# Mutational analysis of a nanobody designed against Streptomyces hemopexin

Target sequence, possibly a single domain of the hemopexin: MTTQDFTHDIDTILCVGNGYWIFKGDKCLKTNMAGDKLMVDEIDITASGAWPALAGTRFARDLDGIAFSNESGYYWFLKAGSCIATSGDGNQIVSSERKIAGGGGWPALDR

Starting nanobody (VHH): QVQLQESGGGLVQAGGSLRLSCAASGTPLSIRDVGWYRQAPGKEREFVATIYFAGGTDYADSVKGRFTISRDNAKNTVYLQMNSLKPEDTAVYYCAVSSVKTGEILYWGQGTQVTVSS

A model of the two together, with the target as the first chain:
Amino acid sequence: MTTQDFTHDIDTILCVGNGYWIFKGDKCLKTNMAGDKLMVDEIDITASGAWPALAGTRFARDLDGIAFSNESGYYWFLKAGSCIATSGDGNQIVSSERKIAGGGGWPALDR
Amino acid sequence: QVQLQESGGGLVQAGGSLRLSCAASGTPLSIRDVGWYRQAPGKEREFVATIYFAGGTDYADSVKGRFTISRDNAKNTVYLQMNSLKPEDTAVYYCAVSSVKTGEILYWGQGTQVTVSS
Repeated sequence: MTTQDFTHDIDTILCVGNGYWIFKGDKCLKTNMAGDKLMVDEIDITASGAWPALAGTRFARDLDGIAFSNESGYYWFLKAGSCIATSGDGNQIVSSERKIAGGGGWPALDR
Repeated sequence: QVQLQESGGGLVQAGGSLRLSCAASGTPLSIRDVGWYRQAPGKEREFVATIYFAGGTDYADSVKGRFTISRDNAKNTVYLQMNSLKPEDTAVYYCAVSSVKTGEILYWGQGTQVTVSS
């Protein structure tokens, strides 16, 4: 059983649908929109029901950012200068790891 | 293909109890949020209770303290224990499976009738 202190040094946060996902280390949790109730208690980022497709990648912990694309339904994960994407159910990699700049990850940032 | 089947509805006198079941096939409920909703004749479908993927629960104010939602992952089934039933609890009760990540309802059951006589 592993616990993180989510009261400081949170890695990243994502507002999606009906709540907030909060990430720290290899763990995440979900709160409601009011922030006063846990909808998902602390679990591994790669746990079944979360994002198991990230298992074995460096994106399974210490994320710099996360976004959800309403257009594709994909989750995008950022770490260092790289990104990766999963399907909406978190079970499949839909874009393999690539550089954010110069590798097709986020072309507007290429300059 | 995902199917949700409610059961356990029926006729009961006010003050009585019923236990509803929602059995799922085609998706493991252990990785889903599952909720109960109800719709009385002439009214909009309303939220009753939810059990979240990781075990937390939430209830509509009108049922707090009387209804209890629970999950049996081995049977892939969610239950709604309804105690101290009132005539205003009369409705068709639906289970619904939601995305843990977004809260979007993905699947609805067919419904089971609960009738509470005075």

Residues are numbered sequentially along each chain, not by an antibody scheme. All structures were predicted, and effects on binding were assessed from those models rather than measured.

The site combined strands and loops. The nanobody's CDR1 rested against target Ser48 and Gly49, while CDR2 followed the target loop from Lys37 to Val40. CDR3 reached the target's aromatic Trp21, Trp51 and Tyr75 and nearby polar groups. Each variant was compared with the reference, meaning the best design so far, initially the starting nanobody.

## Thr57Asp/Gly103Asn

Thr57Asp/Gly103Asn was predicted to be damaging. The backbone of binder Thr57 had hydrogen-bonded to target Lys37, while Gly103 in CDR3 had only grazed target Asn18 and Lys30. The variant could not be placed reliably on the target, and neither mutation could be blamed individually.

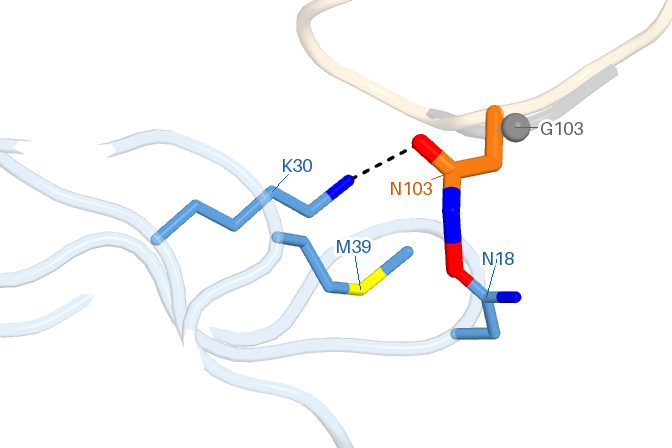
Gly103Asn, with the old residue in gray, the new side chain in orange and target Asn18, Lys30 and Met39 in blue. Only one of the repeated predictions is pictured each time, with dashes for its possible hydrogen bonds; a bond that most other predictions lack is treated as absent in the text.

## Tyr52Trp

Tyr52Trp in CDR2 weakened the modelled interaction. The tyrosine had lain against target Met39, a favorable pairing of an aromatic ring with a sulfur-containing side chain. The larger indole may have fitted poorly, although no dependable binding geometry emerged to show this.

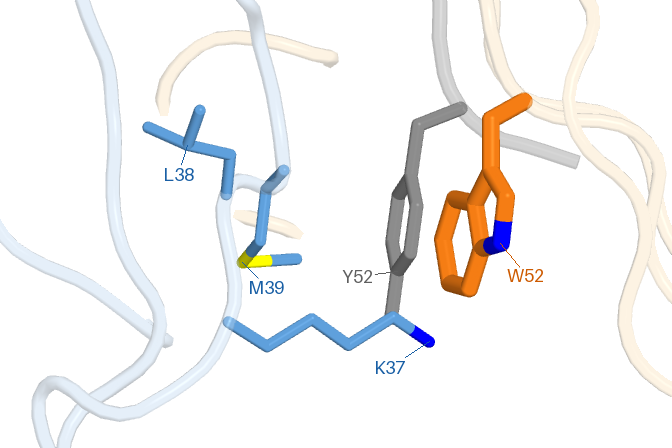
Tyr52Trp beside target Lys37, Leu38 and Met39.

## Gly56Leu

Gly56Leu in CDR2 was predicted to be highly advantageous, and this variant became the reference. Glycine had made no persistent contact, whereas leucine nestled against target Leu38, Met39 and Val40. Burial of this hydrophobic stretch probably explained the gain, which came even though binder framework residue Lys64 now lay near the similarly charged target Lys37.

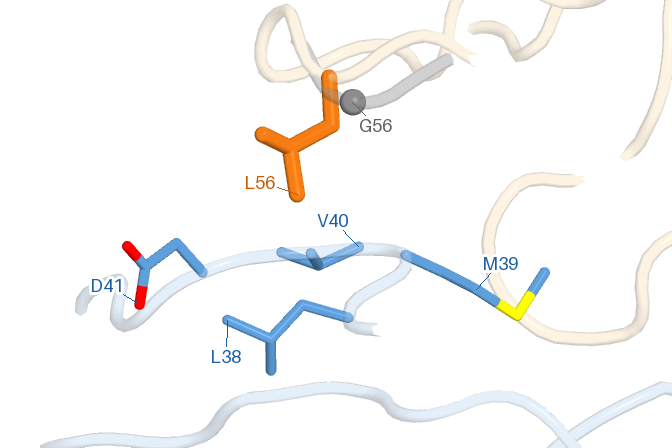
Gly56Leu with target Leu38, Met39, Val40 and Asp41.

## Lys101Thr

With Lys101Thr in CDR3, the modelled interaction became much weaker. The lysine had lain against target Ala50, Trp51 and Tyr75 and donated hydrogen bonds to the backbone of target Gly49, Ala50 and Asp89. Its own backbone had bonded to target Trp21 and Lys30. Threonine, probably too short to replace the side-chain contacts, gave no reliable complex.

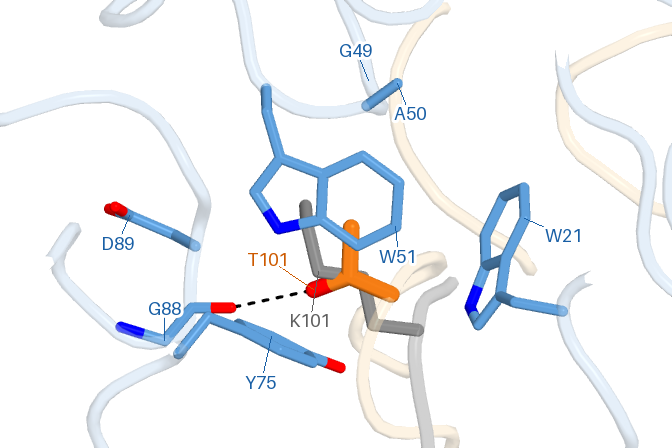
Lys101Thr among target residues including Trp21, Trp51, Tyr75 and Asp89.

## Ile31Thr

Ile31Thr in CDR1 was predicted to be tolerated, with essentially no change, and the reference was retained. Both side chains touched target Ser48 and Gly49, suggesting that this contact did not need isoleucine's extra hydrophobic bulk.

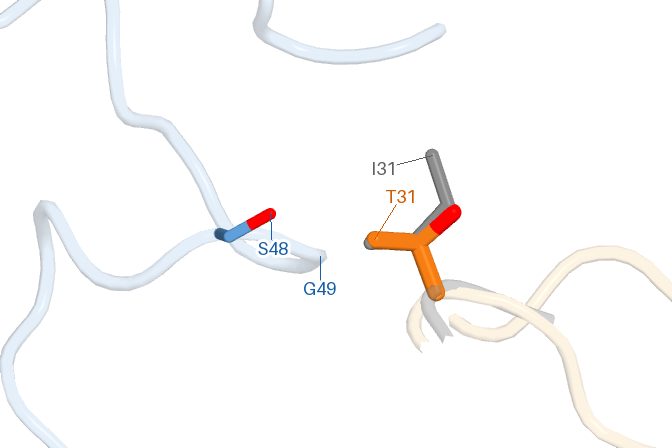
Ile31Thr next to target Ser48 and Gly49.

## Ile31Thr/Thr102Asn

Ile31Thr/Thr102Asn strengthened the modelled interaction, and both mutations were carried forward. Binder Thr31 still met target Ser48 and Gly49, and Asn102 in CDR3 preserved the main-chain hydrogen bond with target Asn18. Binder Val100 lost contact with target Trp21. Because Ile31Thr alone had been neutral, the gain probably came from Asn102 or the combination, but the contacts did not explain it.

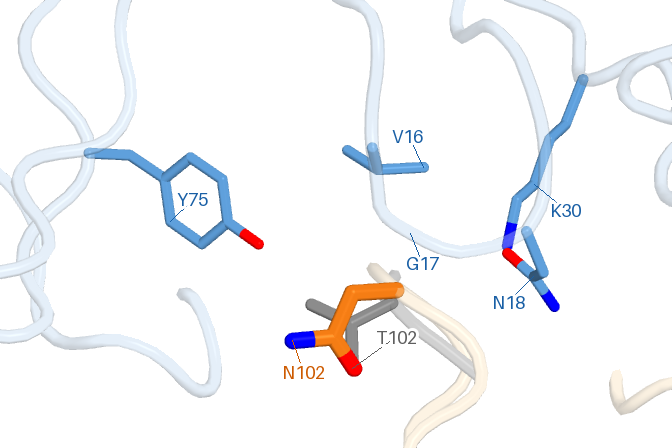
Thr102Asn with target Val16, Gly17, Asn18, Lys30 and Tyr75.

## Phe53Tyr

Phe53Tyr in CDR2 was predicted to be severely damaging. In the reference, phenylalanine sat among target Trp21, Val40, Ile43 and Gly49. Tyrosine hydrogen-bonded to target Ser48 and the Gly49 backbone but kept only Gly49 as a packing partner. Binder Thr31 also lost its contacts, and Leu56 separated from target Met39.

The hydroxyl apparently drew the ring out of a hydrophobic pocket. New contacts of binder Val100 with target Trp21 and binder Lys101 with target Asp89 did not compensate.

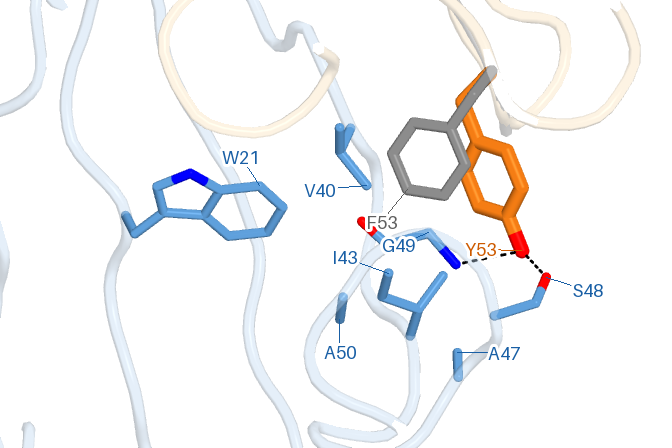
Phe53Tyr among target residues including Trp21, Val40, Ile43, Ser48 and Gly49.

## Tyr52Ile

Tyr52Ile made the modelled interaction much weaker and left the nanobody's placement uncertain. Hydrophobicity alone seemed insufficient to replace the tyrosine ring against target Met39.

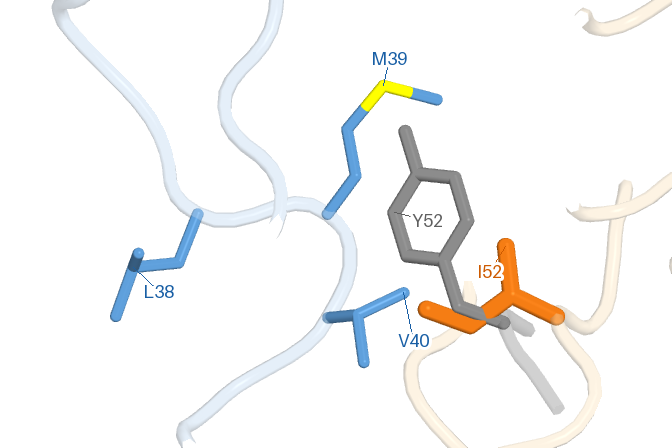
Tyr52Ile beside target Leu38, Met39 and Val40.

## Tyr52Thr

Tyr52Thr was predicted to be very damaging. No trustworthy complex was obtained, suggesting that a short hydroxyl-bearing side chain could not reproduce tyrosine's contact with target Met39 either.

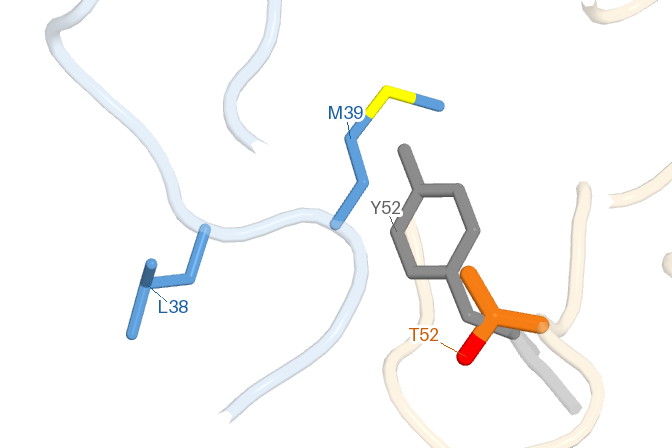
Tyr52Thr beside target Leu38 and Met39.

## Asn102Gly

Asn102Gly greatly weakened the modelled interaction. The asparagine had shared a main-chain hydrogen bond with target Asn18, but the variant had no well-defined binding mode. Glycine can form the same bond in principle, so added CDR3 flexibility or loss of the side chain may have been responsible.

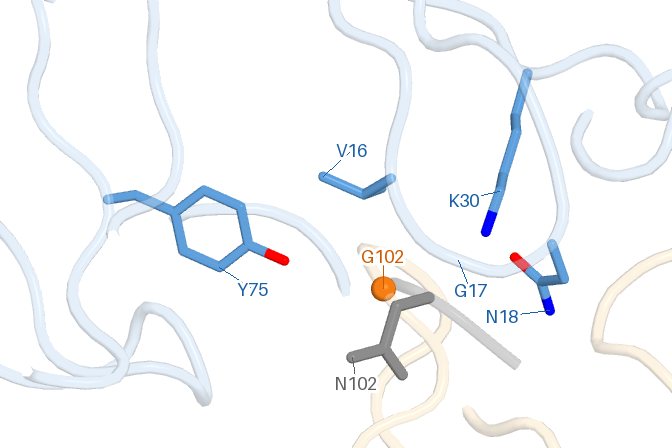
Asn102Gly with target Val16, Gly17, Asn18, Lys30 and Tyr75.

## Lys101Leu

Lys101Leu was predicted to be strongly damaging. Leucine fitted against target Trp21, Ala50, Trp51, Tyr75 and Asp89, and binder Val100 regained contact with Trp21. However, the hydrogen bonds to target Lys30, Gly49, Ala50 and Asp89 disappeared, as did that between binder Asn102 and target Asn18. Together with Lys101Thr, this suggested that the pocket needed both lysine's reach and its terminal ammonium group.

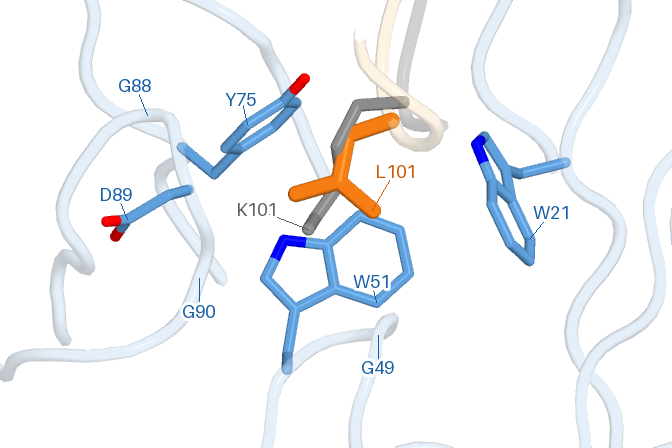
Lys101Leu among target residues including Trp21, Gly49, Trp51, Tyr75 and Asp89.

## Thr31Trp/Tyr52Phe

With Thr31Trp/Tyr52Phe, the modelled interaction became far weaker. Binder Trp31 touched target Ser48 but no longer Gly49, Phe52 stayed against target Met39, and Val100 regained target Trp21. Excess bulk at position 31 or the missing hydroxyl at 52 could have been responsible, but neither mutation was tested alone.

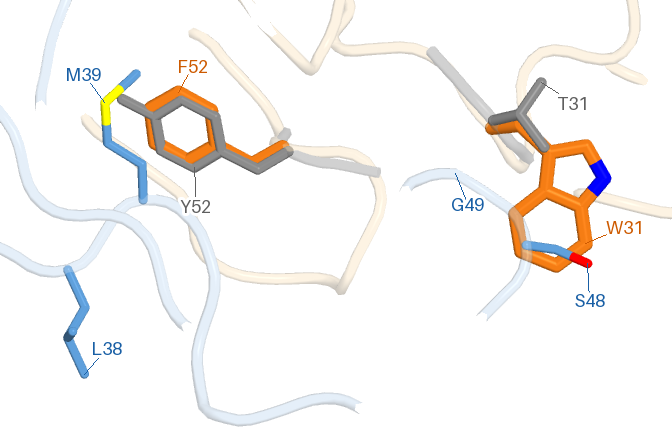
Thr31Trp/Tyr52Phe with target Leu38, Met39, Ser48 and Gly49.

## Tyr52His/Asp58Asn

Tyr52His/Asp58Asn in CDR2 was predicted to be highly damaging. It replaced the ring facing target Met39 with a smaller, more polar one and removed the charge through which binder Asp58 had formed a salt bridge with target Lys37. The resulting complex was too uncertain to interpret, and the two effects could not be separated.

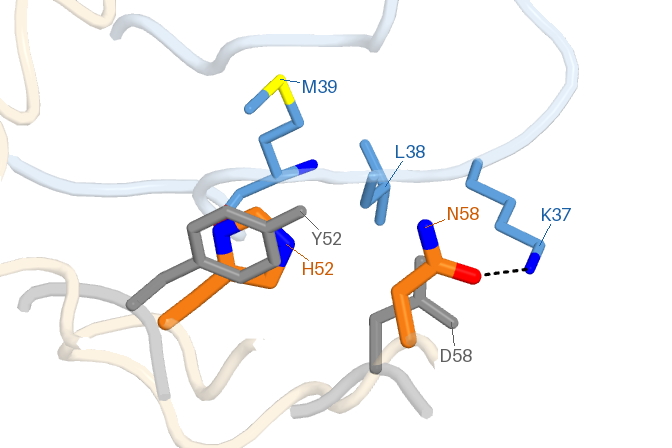
Tyr52His/Asp58Asn beside target Lys37, Leu38 and Met39.

## Val100Ser

Val100Ser in CDR3 was predicted to be advantageous and entered the reference. Serine kept the hydrogen bond from its backbone to target Lys30 and added one to the backbone of target Gly49. Binder Asn102 also gained contact with target Val16. The small hydroxyl probably helped by satisfying a polar group that valine's side chain could not.

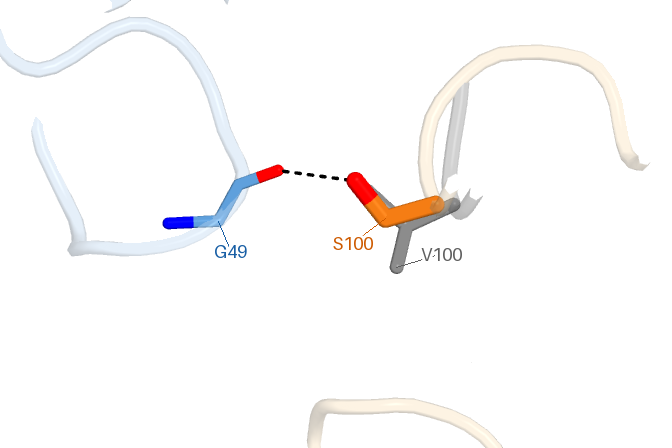
Val100Ser next to target Gly49.

## Leu56Phe

Leu56Phe sharply weakened the modelled interaction. In the reference, leucine contacted target Leu38, Met39, Val40 and Asp41. Phenylalanine lost Val40, and the separation of binder Lys64 from target Lys37 did not rescue the variant. A branched aliphatic side chain seemed to match this loop better than a flat ring.

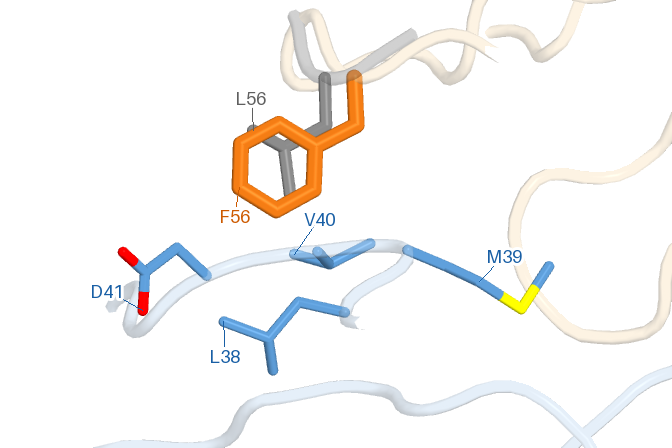
Leu56Phe with target Leu38, Met39, Val40 and Asp41.

## Gly103Glu

Gly103Glu was predicted to be severely damaging. Where glycine had made only glancing contact, glutamate formed a salt bridge with target Lys30, hydrogen-bonded to the Asn18 backbone and touched Met39. However, binder Asn102 lost its main-chain bond with target Asn18, and binder Leu56 lost target Asp41. Accommodating a side chain may have displaced CDR3, which would also fit the result for Thr57Asp/Gly103Asn.

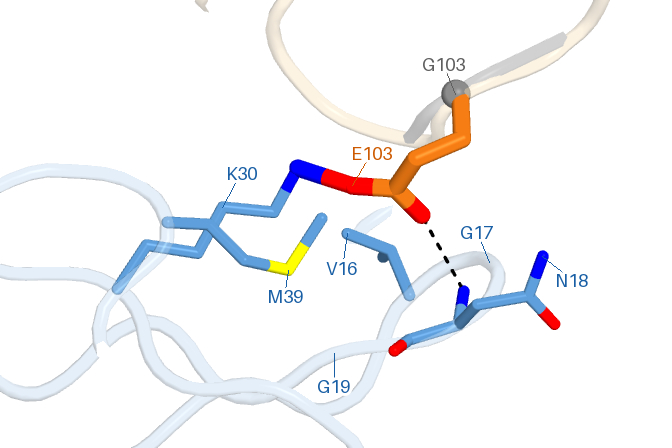
Gly103Glu among target residues including Asn18, Lys30 and Met39.

## Gly56Leu/Ile31Thr/Thr102Asn/Val100Ser

The best design combined these four mutations. Its interface was modelled with confidence, and its predicted interaction was far stronger than that of the starting nanobody.

Final sequence: QVQLQESGGGLVQAGGSLRLSCAASGTPLSTRDVGWYRQAPGKEREFVATIYFAGLTDYADSVKGRFTISRDNAKNTVYLQMNSLKPEDTAVYYCAVSSSKNGEILYWGQGTQVTVSS

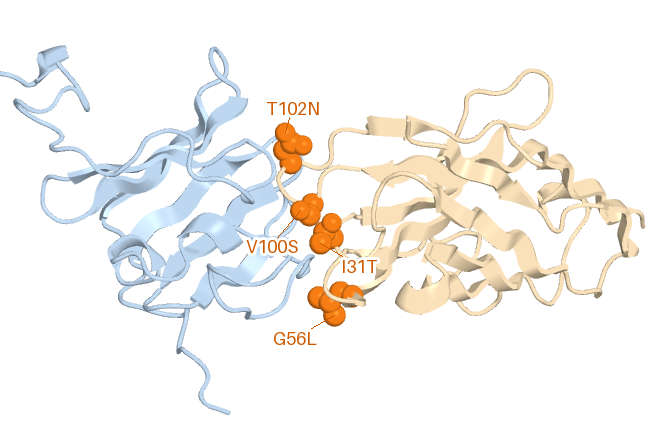
The final complex, with the target in pale blue, the binder in pale orange and side chains that differ from the start as orange spheres.

## What the target wants from a binder

In CDR2, the predictions favored closely fitted hydrophobic contacts: Leu56 along target Leu38 to Asp41, Phe53 against target Trp21, Val40 and Ile43, and Tyr52 against target Met39. Binder Asp58 supplied a negative charge beside target Lys37, although its contribution was never isolated.

In CDR3, they favored Lys101 reaching past the target's aromatic residues to backbone carbonyls. It was best flanked by a small hydrogen-bond donor at 100, asparagine at 102 with its main chain bonded to target Asn18, and glycine at 103. Position 31 in CDR1 accepted either isoleucine or threonine.

The predictions disfavored every tested replacement of binder Tyr52 or Lys101, as well as tyrosine at 53, phenylalanine at 56, glycine at 102 and glutamate at 103. New polar contacts appeared useful when they preserved the existing interface, but not when they cost hydrophobic packing or main-chain hydrogen bonds.